Mutating an antibody Fv against a Nitrospirota DUF4258 domain-containing protein

Target sequence: MEIDAIRTSISKGNFFVTDHALTEGFKDGISVADILHVIQTRKIIDQYPDRKWYLIYGHSADTTPVHVVVDFSAGRSVDIVTTYVPQQDQWIKSQIRKKESARQQGLS

Starting Fv: VH: QVQLQESGAEVMKPGASVKISCKATGYTFTKYLIEWMKQRPGGGLEYIGEINPQYGIAYYNEKFKGKATFTADTSSNTAYMQLSSLTSEDSAVYYCARSRKVIDYWGQGTTLTVSS VL: DIELTQSPATLSVTPGDSVSLSCRASQSIDSFLHWYQQKSHEPPRLLIKYASTLESGIPSRFSGSGSGTDFTLSINSVETEDFGMYFCGQDTVNPVTFGGGTKLEIK

Folding the sequences together gives this model.
Amino acid sequence: MEIDAIRTSISKGNFFVTDHALTEGFKDGISVADILHVIQTRKIIDQYPDRKWYLIYGHSADTTPVHVVVDFSAGRSVDIVTTYVPQQDQWIKSQIRKKESARQQGLS
Amino acid sequence: QVQLQESGAEVMKPGASVKISCKATGYTFTKYLIEWMKQRPGGGLEYIGEINPQYGIAYYNEKFKGKATFTADTSSNTAYMQLSSLTSEDSAVYYCARSRKVIDYWGQGTTLTVSS
Amino acid sequence: DIELTQSPATLSVTPGDSVSLSCRASQSIDSFLHWYQQKSHEPPRLLIKYASTLESGIPSRFSGSGSGTDFTLSINSVETEDFGMYFCGQDTVNPVTFGGGTKLEIK
Repeated sequence: MEIDAIRTSISKGNFFVTDHALTEGFKDGISVADILHVIQTRKIIDQYPDRKWYLIYGHSADTTPVHVVVDFSAGRSVDIVTTYVPQQDQWIKSQIRKKESARQQGLS
Repeated sequence: QVQLQESGAEVMKPGASVKISCKATGYTFTKYLIEWMKQRPGGGLEYIGEINPQYGIAYYNEKFKGKATFTADTSSNTAYMQLSSLTSEDSAVYYCARSRKVIDYWGQGTTLTVSS
Repeated sequence: DIELTQSPATLSVTPGDSVSLSCRASQSIDSFLHWYQQKSHEPPRLLIKYASTLESGIPSRFSGSGSGTDFTLSINSVETEDFGMYFCGQDTVNPVTFGGGTKLEIK
């Protein structure tokens, strides 16, 4: 399973948090520790089309819902591409993308 | 202009410890892993392990657990490998290398000789 | 551990010859196989990454092919600076492992 390989890379330190993810995480109060905890304890809930990016859903230490997007296209190395608090106007139960919000975000 | 400069050759007695340094210049130190390899006479390459300098997380090949210890100092852009309880089996050239998805640049190597 | 088996162990050639070096993996590693050159008294240098992608600054006479378990490094018209050791390496499955090497030497 991709999540098991991702967790293995995390535990070995073969991961990098992009500057974009750090910036977006700080805006939403999401620490690197929150990101790692979500990856280690939660499952992939979506895969982005045409890029080996995976969406993982969990919670921060203060129980805030958190999305973590990882790039695992290189096989061994994990890049954390972005992280954010999923907005209720775009997500059902923080897990299911609303059809209208997918068009408005421009995600392919 | 990427450079990984390792510390100079070492001659050590059995039972001692040694610390090999690997100073990085020409790139952002915290955006790459530092990998460590051993090469004995006869040419075979053996992976010792790696460290993520950003977070200080190290991973060791099972064969080298208890033998090697990695650290990284982001203020000096230098990675270190300590080898403990030296024996003649530790005599080799030791390389540091950087890695982001692939090992793409190697230091010049440090020759370690362990003799009584 | 993934075992990488390189053959031949030694390849004696004259400059101008074209050669192929083999690396076989004990299990599938998709295309995550890399080739390194090591000249006498020098560190290894990356030649080919991901089985077939030529590293920047490496002469086009070098090429790589293969996927899964069977990989080939080819040198079209060997030059005198090409003599030395060639290693394959994989870093997709821990621990990172290398082949035993092929020595390319002048006949």

The site comprised target residues T8 to D19 and S73 to D79, with V32 and K52 alongside. Target residues carry no prefix, H: and L: mark the antibody's heavy and light chains, and numbering is sequential along each chain. Initially, H:E35 and H:E50 formed salt bridges with R76, H:K31 with D19, and H:R100 and H:K101 with D79. CDR-H2 lay over K12, G13 and F15.

All structures and outcomes were computed, with designs judged by a score for the predicted interface and never by experiment. Each step mutated the current lead, initially the starting Fv, and was compared with it.

Step 1. H:Y55R/H:A58S/L:N94D ranked lower and was dropped. In CDR-H2, the arginine kept the tyrosine's contact with F15 but lost V32, and H:S58 gave up a marginal contact with K12. In CDR-L3, L:D94 added a salt bridge to K12, while H:Q54 newly reached F16 and V17. The loss of aromatic packing may have outweighed these gains.

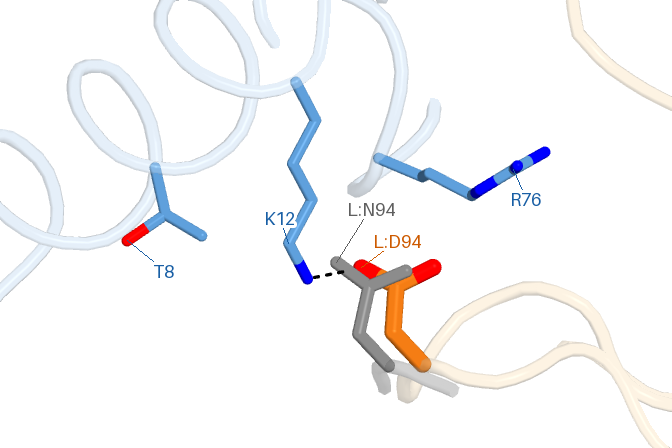
L:N94D near T8, K12 and R76, with the old side chain gray, the new one orange and target residues blue. Only one of the repeated predictions is pictured each time, with dashes for its possible hydrogen bonds; a bond that most other predictions lack is treated as absent in the text.

Step 2. H:K31N/H:L33R was far inferior by the score, and the complex could not be modelled reliably. These CDR-H1 positions had supplied the salt bridge to D19 and packing against N14 and F16. Removing the first charge or introducing a long, charged arginine beside F16 could have been responsible.

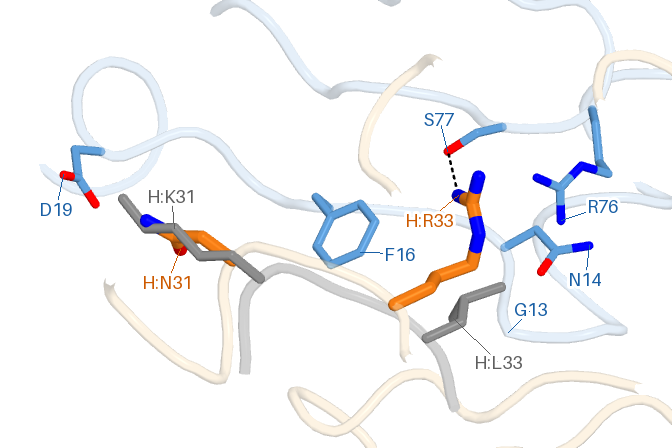
H:L33R and H:K31N with G13, N14, F16, D19, R76 and S77.

Step 3. H:R100Y/H:K101H ranked higher and became the current lead. Both CDR-H3 salt bridges to D79 became hydrogen bonds. H:Y100 lay against F16 and D79, and H:H101 kept the A74 contact while adding S77. Rings that both pack and donate hydrogen bonds apparently suited this patch better than flexible cations.

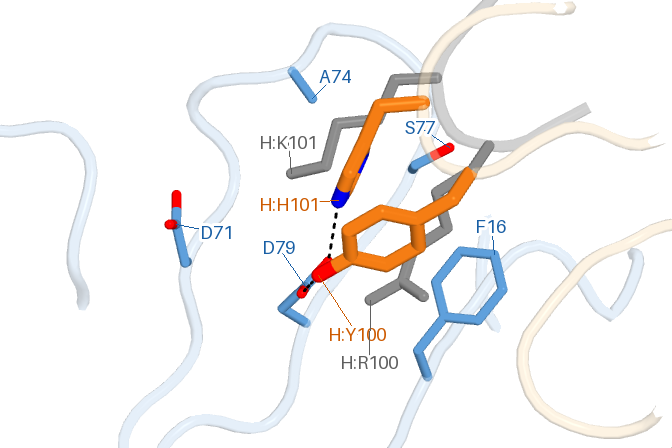
H:K101H and H:R100Y with F16, D71, A74, S77 and D79.

Step 4. L:T92S left the ranking essentially unchanged and was not kept. Either CDR-L3 side chain only grazed G75 and R76, suggesting that the threonine's methyl group mattered little. Elsewhere, L:D91 lost a backbone hydrogen bond to R76 and H:Y55 gained contact with V32.

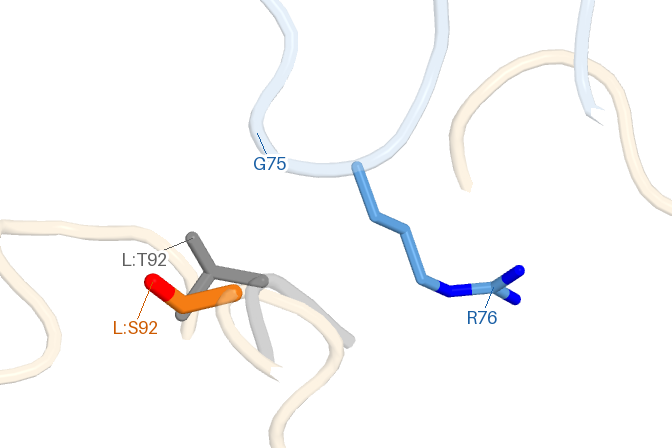
L:T92S beside G75 and R76.

Step 5. L:F32R/L:N94Q scored about level with the current lead, which stayed. In CDR-L1, the phenylalanine had covered S73, A74 and G75, whereas arginine touched only A74 but hydrogen-bonded to its backbone. L:Q94 rested on R76, which the asparagine had only brushed. Gains and losses may have cancelled.

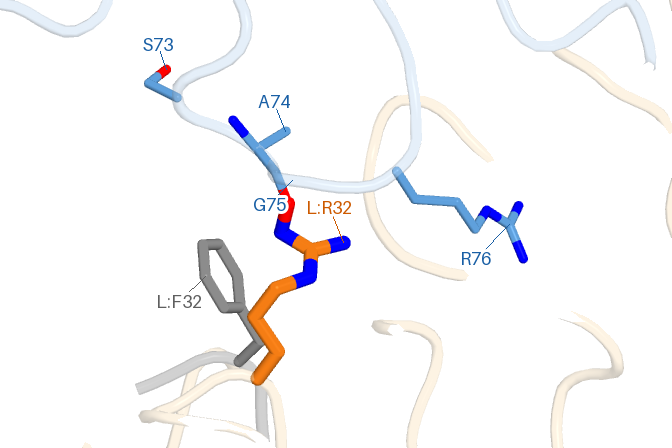
L:F32R with S73, A74, G75 and R76.

Step 6. H:L33M/H:Y55E ranked far lower and gave no trustworthy binding mode. The leucine had lain against N14 and F16, and the tyrosine against F15. A carboxylate is a poor partner for a phenyl ring, but the longer methionine could also have contributed.

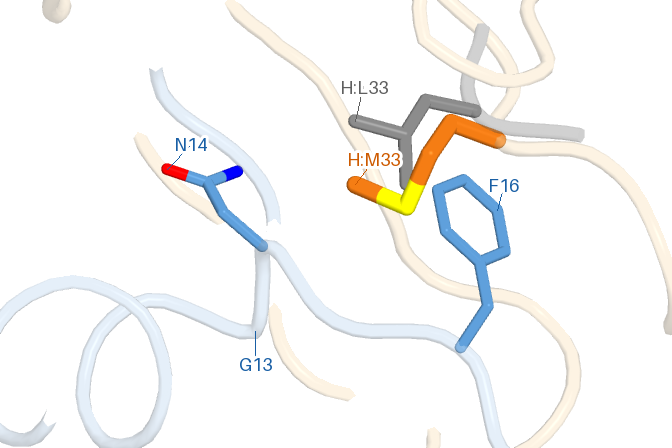
H:L33M with G13, N14 and F16.

Step 7. L:N94D was superior by the score and was carried forward. Where asparagine had skimmed K12 and R76, aspartate formed salt bridges with both, a natural fit between two positive charges. This suggested that the loss in step 1 came from the accompanying heavy-chain mutations, although CDR-H3 had since changed.

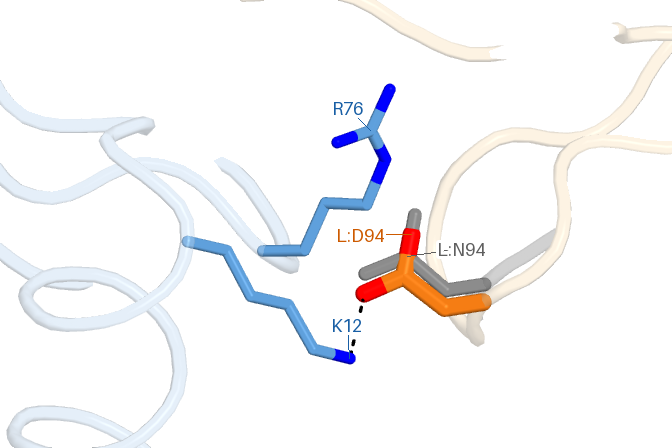
L:N94D with K12 and R76.

Step 8. H:K31M/H:Y100A was far inferior, with no dependable model of the complex. Methionine could not pair with D19, and alanine lacked the ring and hydroxyl that had engaged F16 and D79. As in step 2, a steep drop accompanied the loss of H:K31, but a second mutation again obscured the cause.

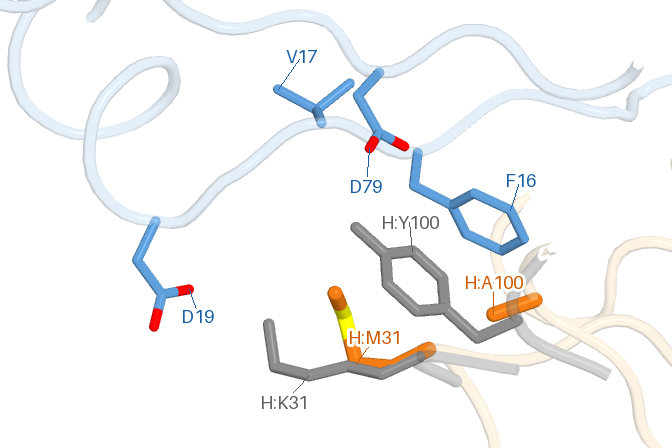
H:Y100A and H:K31M with F16, V17, D19 and D79.

Step 9. H:L33N/L:F32H/L:D91S ranked higher, and all three were kept. H:N33 retained the leucine's F16 contact and hydrogen-bonded to the G13 backbone. L:H32 added hydrogen bonds to the backbone of S73, A74 and G75, which phenylalanine could not offer. L:S91 and neighbouring L:T92 bonded to R76 backbone to backbone, and L:D94 gained a hydrogen bond to N14. Together, these changes seemed to satisfy exposed polar groups on the target's loops.

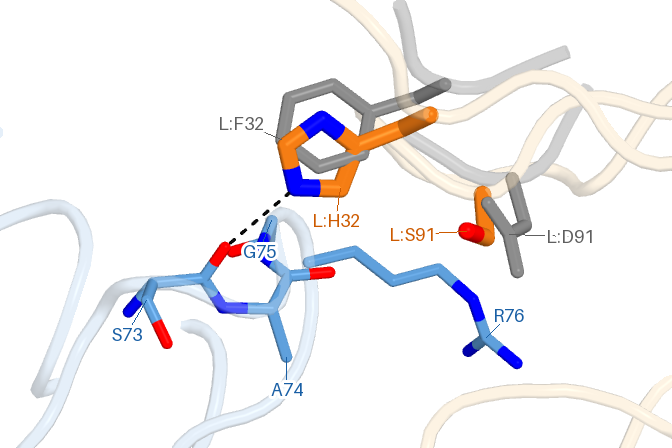
L:F32H and L:D91S with S73, A74, G75 and R76.

Step 10. H:E50W/L:S91Y was inferior by the score and was discarded. In CDR-H2, tryptophan reached K12 and N14 but gave up the glutamate's salt bridge to R76. L:Y91 leaned on R76 in place of the serine's backbone bond, and H:N33 traded its G13 bond for one to N14. Bulk appeared a poor substitute for polar pairing around R76.

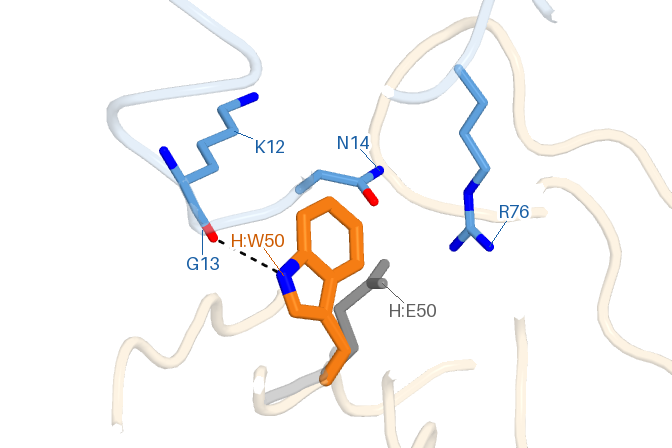
H:E50W with K12, G13, N14 and R76.

Step 11. H:I57R/H:S99R ranked below the current lead. The isoleucine in CDR-H2 had spanned K12, G13 and F15, while arginine kept only G13 and bonded to the I10 backbone. In CDR-H3, H:R99 replaced a scarcely engaged serine and hydrogen-bonded to N14 and S77, but brought positive charge close to R76. Lost packing and repulsion were both plausible costs.

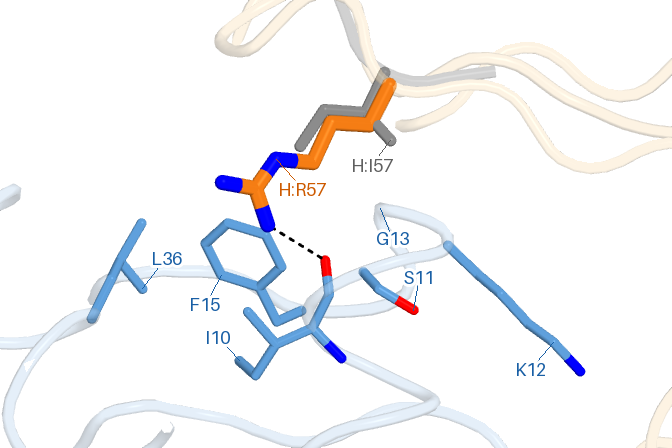
H:I57R with I10, S11, K12, G13, F15 and L36.

Step 12. H:N33K/H:N52D ranked far lower. The lysine still touched F16, but its backbone partner shifted from G13 to F15. In CDR-H2, H:N52 had hydrogen-bonded to the backbone of both residues, whereas aspartate hardly reached them. Its inability to donate a side-chain hydrogen bond probably contributed.

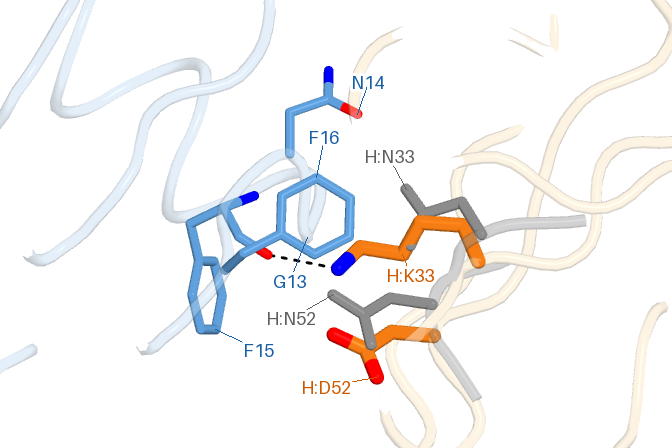
H:N33K and H:N52D with G13, N14, F15 and F16.

Step 13. H:I57V/H:Y59K/L:T92S was inferior, and the current lead stood. The shorter valine lost F15. In CDR-H2, H:K59 kept the tyrosine's K12 contact and bonded to N14, but sat near the like-charged R76, while L:D94 lost its bonds to K12 and N14. L:S92 preserved the backbone bond to R76 and had been neutral in step 4, so the heavy-chain mutations were the likelier cause.

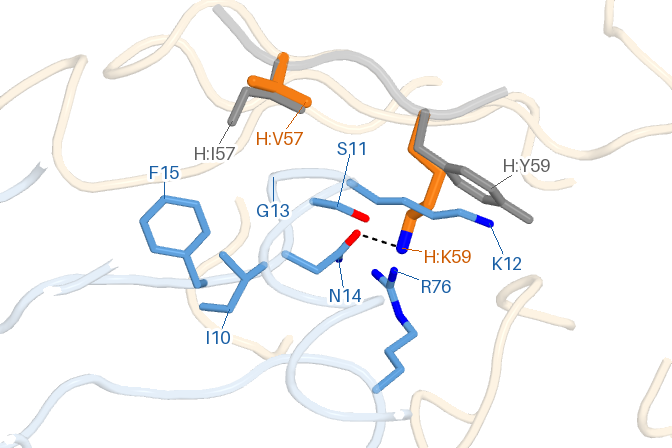
H:I57V and H:Y59K with I10, S11, K12, G13, N14, F15 and R76.

Step 14. L:T92D/L:D94W was superior by the score and became the current lead. Tryptophan surrendered the aspartate's salt bridges to K12 and R76, but spread across S9, K12, N14 and R76 and hydrogen-bonded to S9. H:E50 picked up a bond to N14. L:D92 kept the threonine's backbone bond and may have restored negative charge near R76. Broader packing could explain the gain, though neither mutation was tried alone.

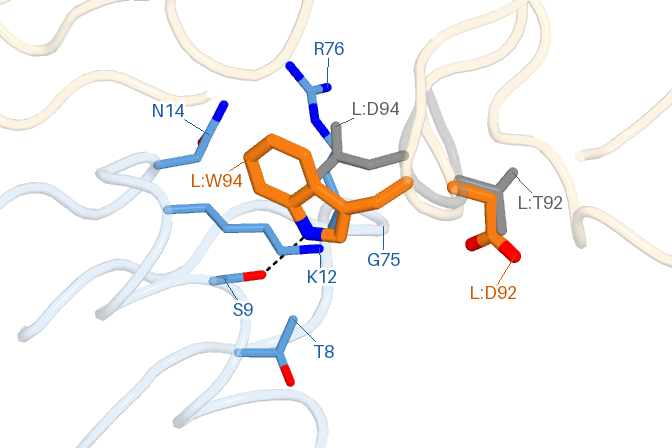
L:D94W and L:T92D with T8, S9, K12, N14, G75 and R76.

Step 15. H:I57T/L:S91K/L:W94D ranked far lower and was dropped. Threonine lost F15, and L:D94 replaced the tryptophan's broad coverage with a salt bridge to K12. R76 lost its backbone bonds to L:91 and L:92 and its salt bridge to H:E35. Since aspartate had served well in step 7, the lysine introduced near R76 was a reasonable suspect.

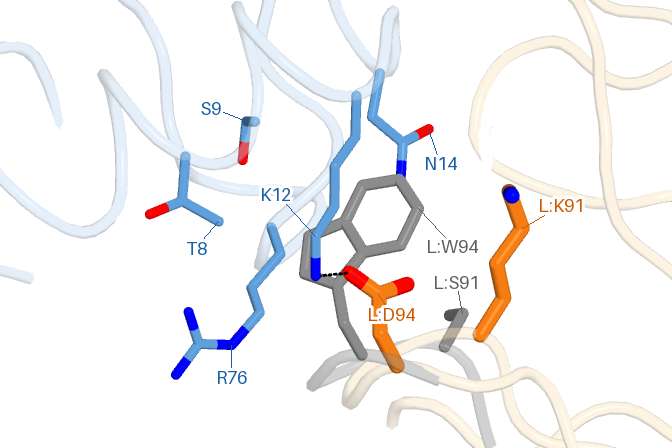
L:W94D and L:S91K with T8, S9, K12, N14 and R76.

The best design was that of step 14, carrying H:L33N/H:R100Y/H:K101H and L:F32H/L:D91S/L:T92D/L:N94W relative to the start. It ranked far higher than the starting Fv and had a confidently predicted interface.

Final Fv: VH: QVQLQESGAEVMKPGASVKISCKATGYTFTKYNIEWMKQRPGGGLEYIGEINPQYGIAYYNEKFKGKATFTADTSSNTAYMQLSSLTSEDSAVYYCARSYHVIDYWGQGTTLTVSS VL: DIELTQSPATLSVTPGDSVSLSCRASQSIDSHLHWYQQKSHEPPRLLIKYASTLESGIPSRFSGSGSGTDFTLSINSVETEDFGMYFCGQSDVWPVTFGGGTKLEIK

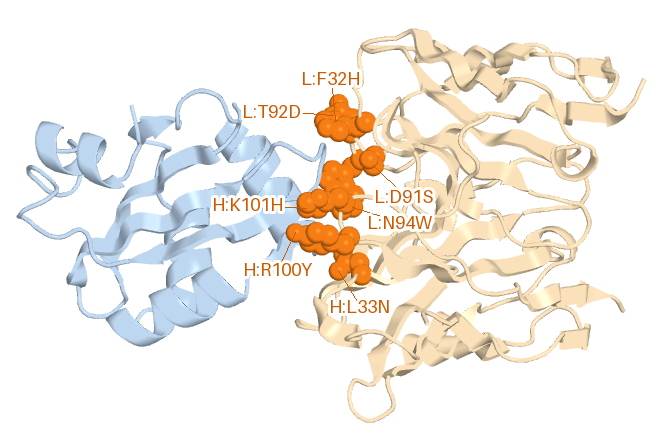
The final complex, with the target pale blue, the binder pale orange and side chains that differ from the start as orange spheres.

The predictions favored surrounding R76 with acidic H:E35 and H:E50 and backbone bonds from a small L:S91 and from L:D92. They favored compact hydrogen-bond donors, H:N33, H:N52 and L:H32, against the backbone around G13 and A74. Polar rings at H:100 and H:101 suited the F16 and D79 patch, H:Y55 and H:I57 covered F15, and H:K31 paired with D19. At L:94, aspartate improved on asparagine, and tryptophan, together with L:D92, ranked higher still.

The predictions disfavored new positive charge near R76, large residues at L:91, long side chains at H:33, and replacements that gave up the contacts of H:K31, H:E50, H:N52, H:Y55 or H:I57. These cautions all came from combined mutations, so the cost of each one alone remained uncertain.